# Minibinder design against a DUF6265 domain-containing protein

The target was a DUF6265 domain-containing protein from Sphingomonadales.

Target sequence: MGKLAWLAGLALLAATPLAAQETRMAADGAPAPAATIAEAAWLIGSWSGSGIGGAEAHESWLAPSGDTMVGVFVQETAAGGIMFSEHMYLMEQDGSLVVKLKHFNPDLTGWEEKDGMITFRLIAAEPCALYFNALTYRCDGEGGMVVAVRMKSAKPEPQELVFRFRKTGR

Starting binder: MSRRERERRRERLRRIEELAKELARELKEGKSEDEVRERLLDEGIELLNVMEMLNSGTYVFELRDDGEIVTIIVKL

Predicted starting complex, target first:
């Protein structure tokens, strides 16, 4: 009486997926990939979804003015007012793309100094995805978009904020 | 919610924002997350998470205060 033969199948269950991570960081010394504003055209339009603390968020991008797309972002409070907003440029620079932005309070006073801004440089482009250093834009099915930003934390695993959008105005 | 309750909540939130700004400075100066957690707990606030946007001086605090999730963004 012995039935010992069926252990091989369970070894295949040991392959677990790694936790998904939306943002990427630039490799030291890696050059920016060649890219033009045309690669961002899928972002044009208005998007709404959820953001920080599960509260609503909104993002819109205008069609290019020359080599620059101008955009805006709003994070709402739980009560539906403005927590903060952003004015954003996605633009060609040095044969590649960058995102630059400034943050504003609900009364339009700014967070950054007059000539200061936050800058994210492109590190990879794929069909329907733009990976900037610490910032990702990617399609999320038909009419969907994920935006994610890397955050610094004392925790050992990478931390990021993830915004999940659907295109509005179909 | 009554007017009095809304006023007390606004005052509490302003105090939490002031504390978060102080603690963000302390984190930037090298104080540990555990020390920050203890300071918040002394005020009855649970620290769920704290993060900084890379190299920006902007901190996001995720807190629980009086059973509610409170998200505070601090720019230093």
């Amino acid at each position: 009486m012995g039935k010992l033969a069926w252990l091989a199948g369970l070894a295949l269950l040991a392959a677990t997926p790694l936790a998904a991570q939306e943002t990427r960081m630039a490799a030291d010394g890696a050059p920016a990939p060649a890219a033009t504003i045309a690669e961002a055209a899928w972002l044009i339009g208005s998007w709404s979804g959820s953001g920080i603390g599960g509260a609503e968020a909104h993002e819109s991008w205008l069609a290019p003015s020359g080599d620059t797309m101008v955009g805006v972002f709003v994070q709402e409070t739980a009560a539906g007012g403005i927590m903060f907003s952003e004015h954003m440029y996605l633009m060609e620079q040095d044969g590649s793309l960058v995102v630059k932005l400034k943050h504003f309070n609900p009364d339009l006073t700014g967070w950054e100094e007059k000539d200061g801004m936050i800058t994210f440089r492109l590190i990879a482009a794929e069909p329907c995805a733009l990976y900037f250093n610490a910032l990702t834009y990617r399609c999320d099915g038909e009419g969907g978009m994920v935006v994610a930003v890397r955050m610094k934390s004392a925790k050992p695993e990478p931390q990021e904020l993830v915004f999940r959008f659907r295109k509005t105005g179909r | 919610m009554s007017r009095r309750e809304r006023e007390r909540r606004r005052e509490r939130l302003r105090r939490i924002e002031e504390l978060a700004k102080e603690l963000a400075r302390e984190l930037k100066e090298g104080k540990s997350e555990d020390e920050v957690r203890e300071r918040l707990l002394d005020e009855g606030i649970e620290l769920l998470n704290v993060m900084e946007m890379l190299n920006s001086g902007t901190y996001v605090f995720e807190l629980r205060d009086d059973g509610e999730i409170v998200t505070i963004i601090v720019k230093l």

All structures and changes in binding described here were computed, not measured.

## T71K

Binder Thr71, in strand 3, lay against target Ile52. T71K was probably a much worse binder. It had no reliable pose, perhaps because a charged lysine suited this nonpolar neighbour poorly.

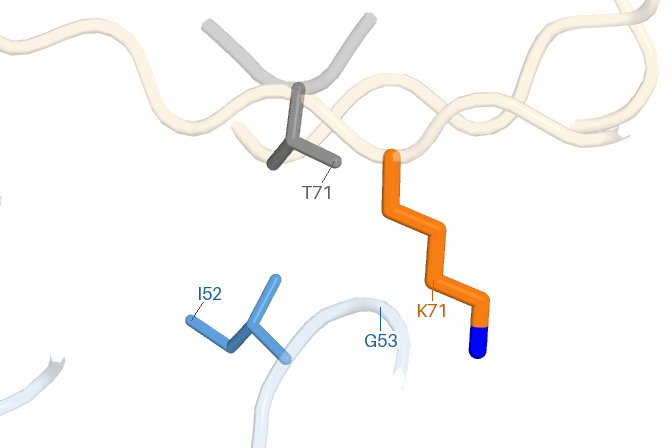
T71K near target Ile52 and Gly53, with the old side chain gray, the new one orange and target residues blue. Only one of the repeated predictions is pictured each time, with dashes for its possible hydrogen bonds; some don't hold up in repeat predictions, and the text doesn't count them.

## E33Q/M51S/K75P

Binder Glu33 touched target Ala154 and formed a salt bridge with Lys155, binder Met51 met target Met151 and Gln159, and binder Lys75 lay against target Trp111. By the model's reckoning, this mutant bound far more weakly than the starting design. Its placement was uncertain. Proline may have disrupted strand 3, but no replacement was isolated.

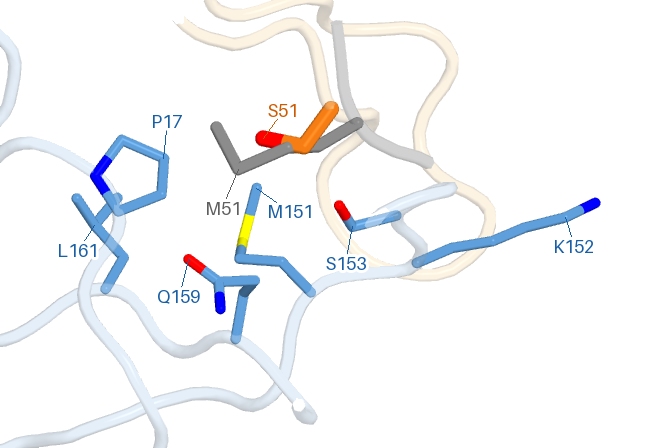
M51S with target Met151, Gln159 and neighbouring residues.

## E33G/S56R/K75L

Binder Glu33 and Lys75, the partners of target Lys155 and Trp111, were replaced along with Ser56, a loop residue without steady contact. Engineered into the starting design, these replacements were predicted to loosen binding greatly. No dependable pose emerged to explain why.

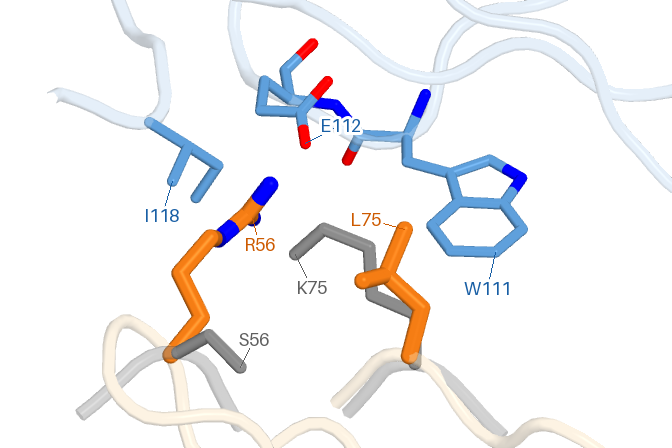
S56R and K75L, overlaid on the earlier pose, near target Trp111, Glu112 and Ile118.

## G57D

Binder Gly57 sat in a loop with no steady target contact. G57D was probably a better binder and was carried forward. Asp57 also stayed clear of the target, but binder Glu52 gained side-chain contact and a salt bridge with target Lys152, and binder Asn55 reached target Ile118. Aspartate may have acted indirectly by restricting the loop.

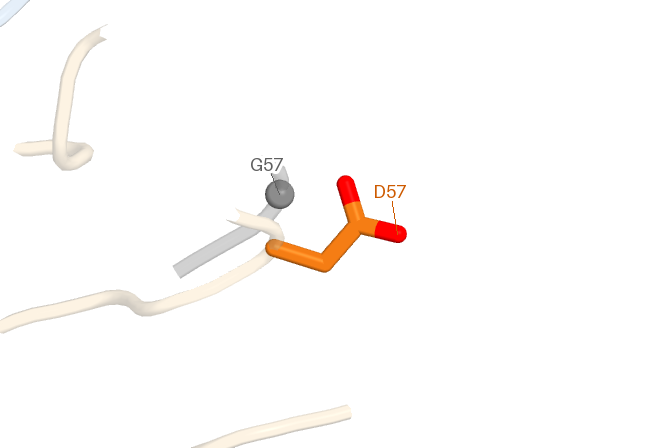
G57D, with no target residue close enough to draw.

## I69Q

Binder Ile69, in strand 3, had no lasting contact with the target. The model rated I69Q about as good a binder as the best design so far, and it was not kept. Gln69 made no steady contact either, consistent with the neutral result.

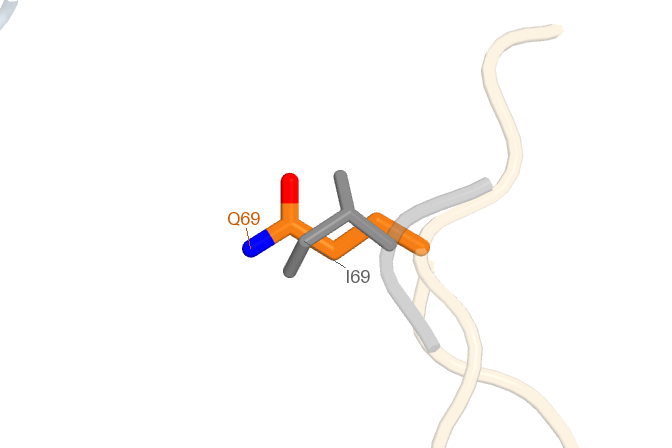
I69Q, with no target residue within drawing range.

## E33Q/M53L/N55H/K75M

Binder Glu33 touched target Ala154 and paired with Lys155, while binder Met53, Asn55 and Lys75 met target Met151, Ile118 and Trp111, respectively. Together, these replacements were predicted to weaken binding sharply. Leu53 and Met75 kept their partners, but His55 only grazed Ile118. Target Lys155 lost both the salt bridge and its hydrogen bond from binder Asn49, which may have contributed.

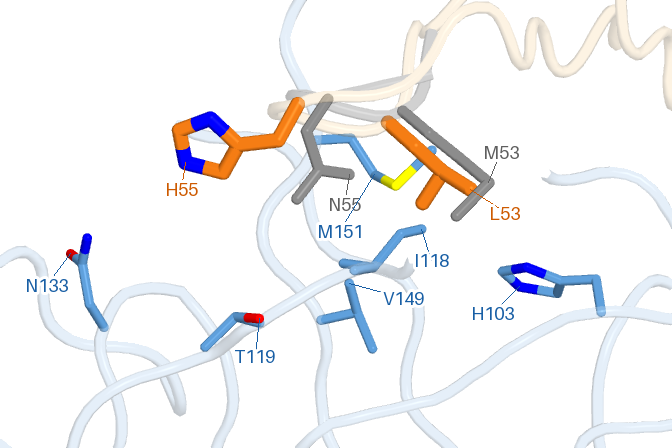
M53L and N55H near target His103, Ile118 and Met151.

## M51T/T58A/I69Q

Binder Met51, in strand 1, touched target Met151 and Gln159; binder Thr58, in strand 2, touched target Trp111; and binder Ile69 had no steady partner. This mutant was probably a better binder and became the best design so far.

Thr51 and Ala58 kept the same partners. Binder Met53 gained target Phe84 and Trp111, and binder Ile73 also gained Trp111, although contacts with target Met25, Ile52 and Ile118 faded. Since I69Q alone had been neutral, the smaller side chains at 51 and 58 plausibly let the binder settle closer around the aromatic rings.

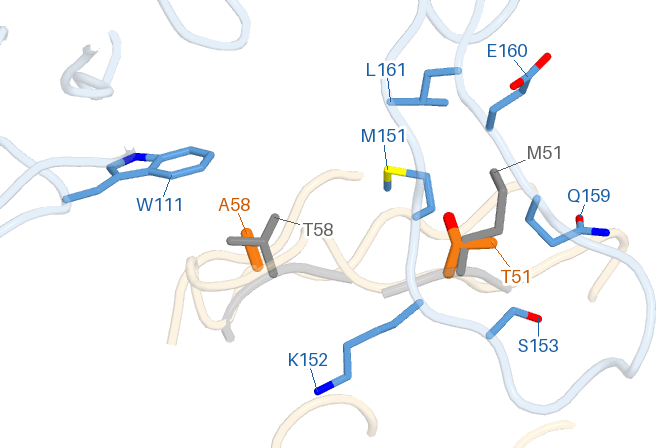
M51T and T58A with target Trp111, Met151 and Gln159.

## E33D/R37A/E52Q/L54I

Binder Glu33 formed a salt bridge with target Lys155, and binder Arg37 had no steady contact. Binder Glu52 held target Lys152 through a backbone hydrogen bond, packing and a salt bridge, while binder Leu54 touched target Arg150 and Lys152. By the model's reckoning, this mutant was a stronger binder, and all its replacements were kept.

Both salt bridges disappeared, suggesting that neither was essential. Asp33 only brushed target Ala154, Gln52 kept the backbone bond and packing, and Ile54 met target Arg150 and Met151. These contacts did not clearly explain the gain.

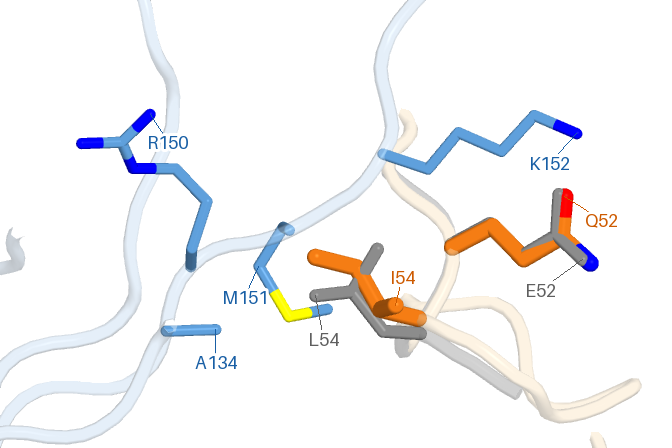
L54I and E52Q beside target Arg150, Met151 and Lys152.

## T51E/T71M/K75W

Binder Thr51 touched target Met151 and Gln159, binder Thr71 grazed target Ile52, Gly53 and Met83, and binder Lys75 lay against target Trp111. Engineered into the best design so far, this set loosened predicted binding greatly.

Glu51 gained a hydrogen bond to target Ser153 and a salt bridge with Lys155, Met71 met target Ile52 and Gly53, and Trp75 added target Glu112. However, the pose shifted: binder Asn49 lost its bond to target Gln159, and binder Met53 left target Phe84 and Trp111. The new contacts apparently did not compensate.

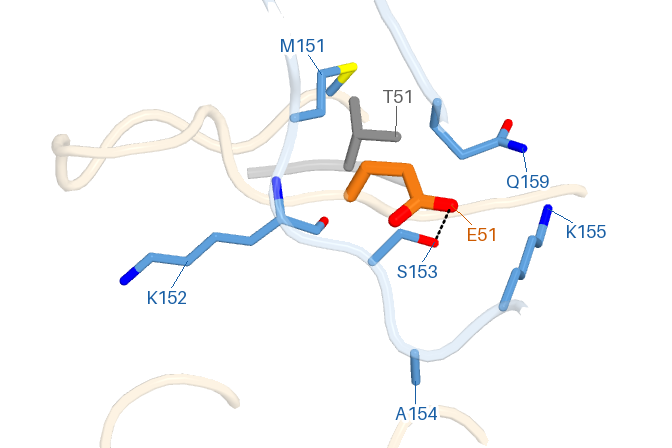
T51E among target Met151, Ser153, Lys155 and Gln159.

## Q52L/N55V/A58L

Binder Gln52 was backbone-bonded to target Lys152, binder Asn55 skimmed target Ile118, and binder Ala58 touched target Trp111. This mutant was probably a far worse binder.

Leu52 kept the backbone bond, and Val55 engaged target Ile118 and Phe120. Yet binder Met53 traded target Phe84 and Trp111 for Val149, and binder Asn49 lost its bond to target Lys155. Leu58 still touched Trp111, but its bulk may have displaced neighbouring contacts.

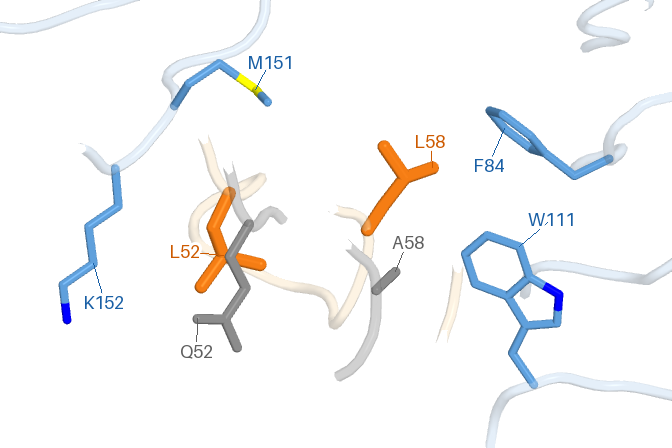
Q52L and A58L with target Phe84, Trp111, Met151 and Lys152.

## I54D/N55W/K75F

Binder Ile54 rested against target Arg150 and Met151, binder Asn55 lightly touched target Ile118, and binder Lys75 met target Trp111. The model judged this mutant far weaker than the best design so far and could not place it reliably. Lost nonpolar contact at 54 or crowding by either new ring could have been responsible.

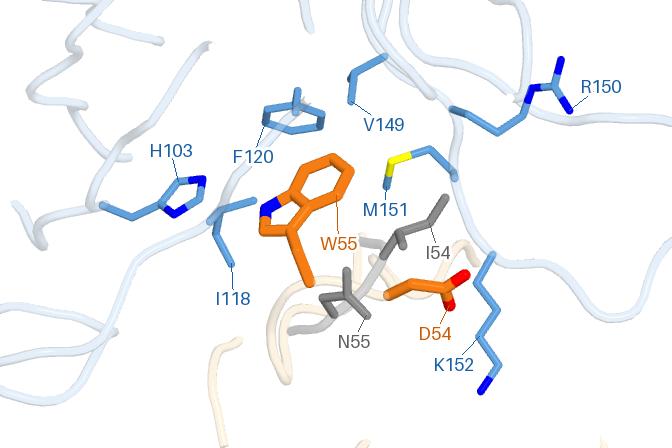
I54D and N55W, overlaid on the earlier pose, near target Ile118, Arg150 and Met151.

## D33H/M53E/S56T

Binder Asp33 and Ser56 brushed target Ala154 and Trp111, respectively, while binder Met53 nestled against target Phe84, Trp111 and Met151. These replacements were predicted to loosen binding.

His33 met Ala154, and Thr56 reached target Ile118. Glu53 kept Met151 and hydrogen-bonded to target His103, but left both aromatic rings and approached the like charge of target Glu86, probably a poor setting for a carboxylate. Binder Asn49 also lost its bond to target Lys155.

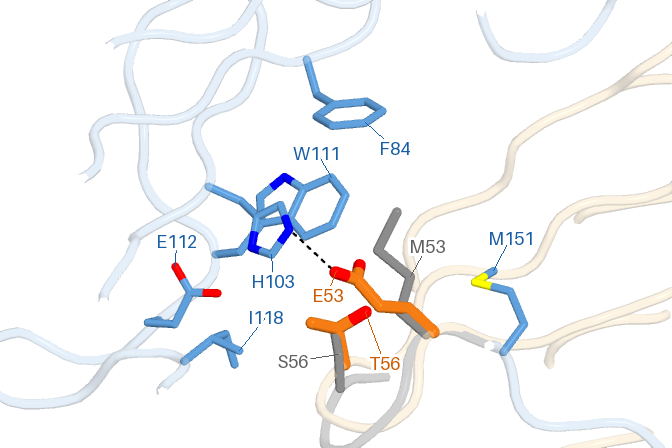
M53E and S56T near target Phe84, His103, Trp111, Ile118 and Met151.

## N49A/T51F/A58I/V60A

Binder Asn49 hydrogen-bonded to target Lys155 and Gln159. Binder Thr51 and Val60 touched target Met151, Thr51 also met Gln159, and binder Ala58 met target Trp111. This mutant was probably a much worse binder. No trustworthy pose was found; alanine could not form Asn49's side-chain bonds, and the larger residues at 51 and 58 may have crowded the interface.

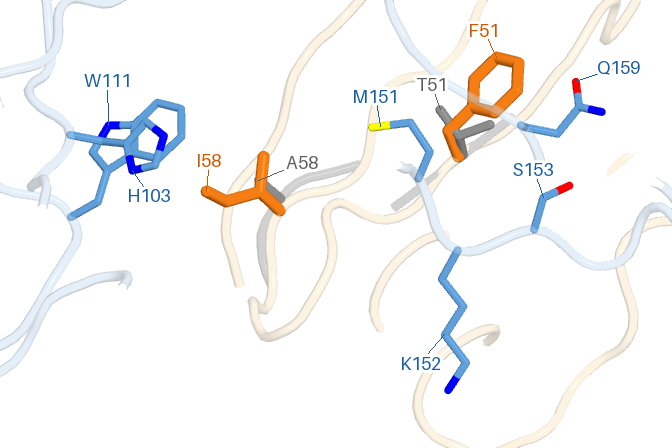
T51F and A58I beside target Trp111, Met151 and Gln159.

## A20V/T51M/A58T

Binder Ala20, in helix 1, had no steady contact, while binder Thr51 touched target Met151 and Gln159 and binder Ala58 touched target Trp111. By the model's reckoning, this mutant bound more weakly than the best design so far.

The restored Met51 and Thr58 kept those partners, but binder Met53 exchanged target Phe84 and Trp111 for His103, and binder Ile54 lost target Met151. With Val20 making no steady contact, this supported the Thr51/Ala58 pair without separating their effects.

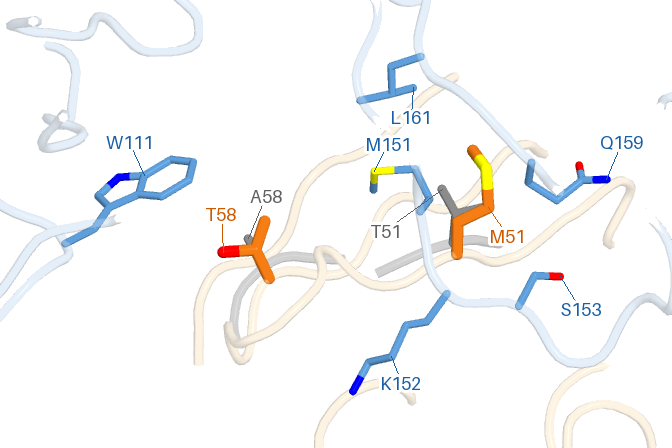
T51M and A58T with target Trp111, Met151 and Gln159.

## K21R/M53L/T71I

Binder Lys21, in helix 1, had no steady partner. Binder Met53 touched target Phe84, Trp111 and Met151, and binder Thr71 grazed target Ile52, Gly53 and Met83. Engineered into the best design so far, these replacements were predicted to tighten binding and were kept.

Arg21 made no steady contact, and Leu53 retained only Met151, so its predecessor's aromatic contacts seemed dispensable. Ile71 made fuller contact with Ile52, Gly53 and Met83, binder Gln69 hydrogen-bonded to the Gly53 backbone, and binder Ile54 regained target Lys152. A better nonpolar fit at 71 was plausible, though not isolated.

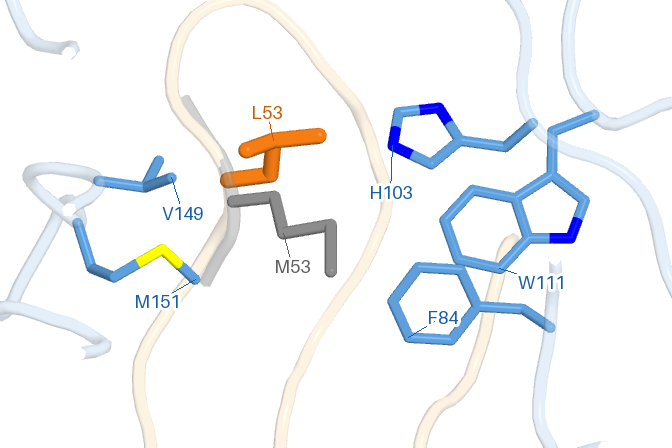
M53L near target Phe84, Trp111 and Met151.

## L48W/Q69Y/I73T

Binder Leu48 skimmed target Lys155, binder Gln69 hydrogen-bonded to the backbone of target Gly53, and binder Ile73 lay against target Met83, Phe84 and Trp111. This mutant was probably a worse binder. Trp48 added no firm contact, Tyr69 touched Gly53 without the hydrogen bond, and the smaller, polar Thr73 lost Phe84. Either loss could have mattered.

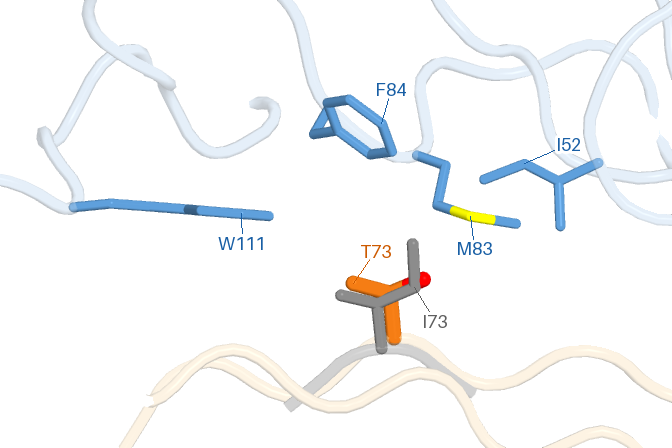
I73T with target Ile52, Met83, Phe84 and Trp111.

## T51W/V60I/I73V

Binder Thr51 touched target Met151 and Gln159, binder Val60 grazed target Ile52, Met151 and Leu161, and binder Ile73 met target Met83, Phe84 and Trp111. The model rated this mutant a far weaker binder than the best design so far.

Trp51 and Val73 kept their partners, and Ile60 engaged its own more fully. However, binder Asn49 and Gln69 lost their bonds to target Gln159 and Gly53, and binder Ile54 left target Lys152. The added bulk may have pushed the binder out of alignment.

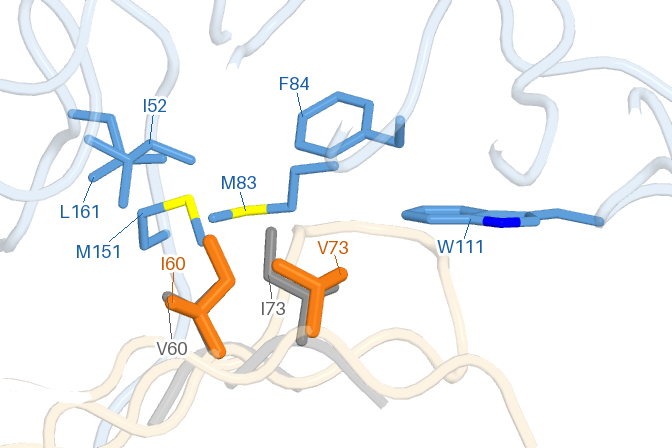
I73V and V60I among target Ile52, Met83, Phe84, Trp111, Met151 and Leu161.

## The final design

The best design overall combined G57D, M51T/T58A/I69Q, E33D/R37A/E52Q/L54I and K21R/M53L/T71I. It had a confidently modelled interface and was predicted to bind far better than the starting design.

Final binder: MSRRERERRRERLRRIEELARELARELKEGKSDDEVAERLLDEGIELLNVTQLINSDAYVFELRDDGEQVIIIVKL

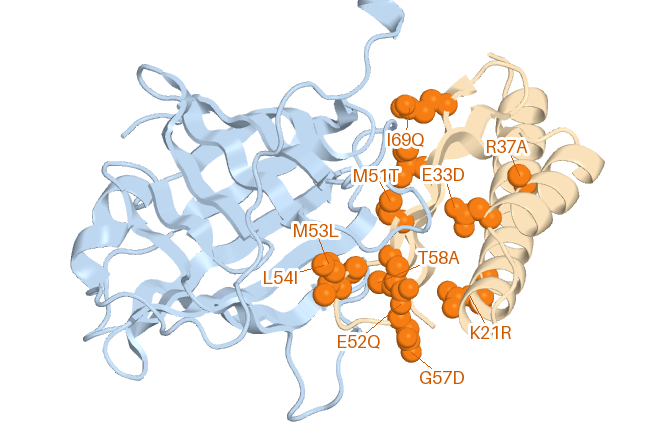
The final complex, with the target pale blue, the binder pale orange and side chains that differ from the start as orange spheres.

## What the target wants

Along the target's Arg150 to Gln159 segment, the predictions favored binder Asn49 hydrogen-bonding to Lys155 and Gln159, a compact Thr51, a backbone bond from Gln52 to Lys152, and nonpolar Leu53 and Ile54 against Met151. Around target Ile52, Met83, Phe84 and Trp111, they favored a small Ala58 and branched, nonpolar Ile71 and Ile73. Binder Gln69 and Lys75 added hydrogen bonds to the backbones of target Gly53 and Trp111, and Asp57 helped without steady contact.

The predictions argued against lysine at binder position 71, acidic residues at 53 and 54, and bulk at 51 and 58. Every mutant that replaced Lys75 or lost an Asn49 hydrogen bond fared worse, whereas salt bridges to target Lys152 and Lys155 appeared optional. Apart from T71K and G57D, these preferences rested on combined replacements and remained inferences.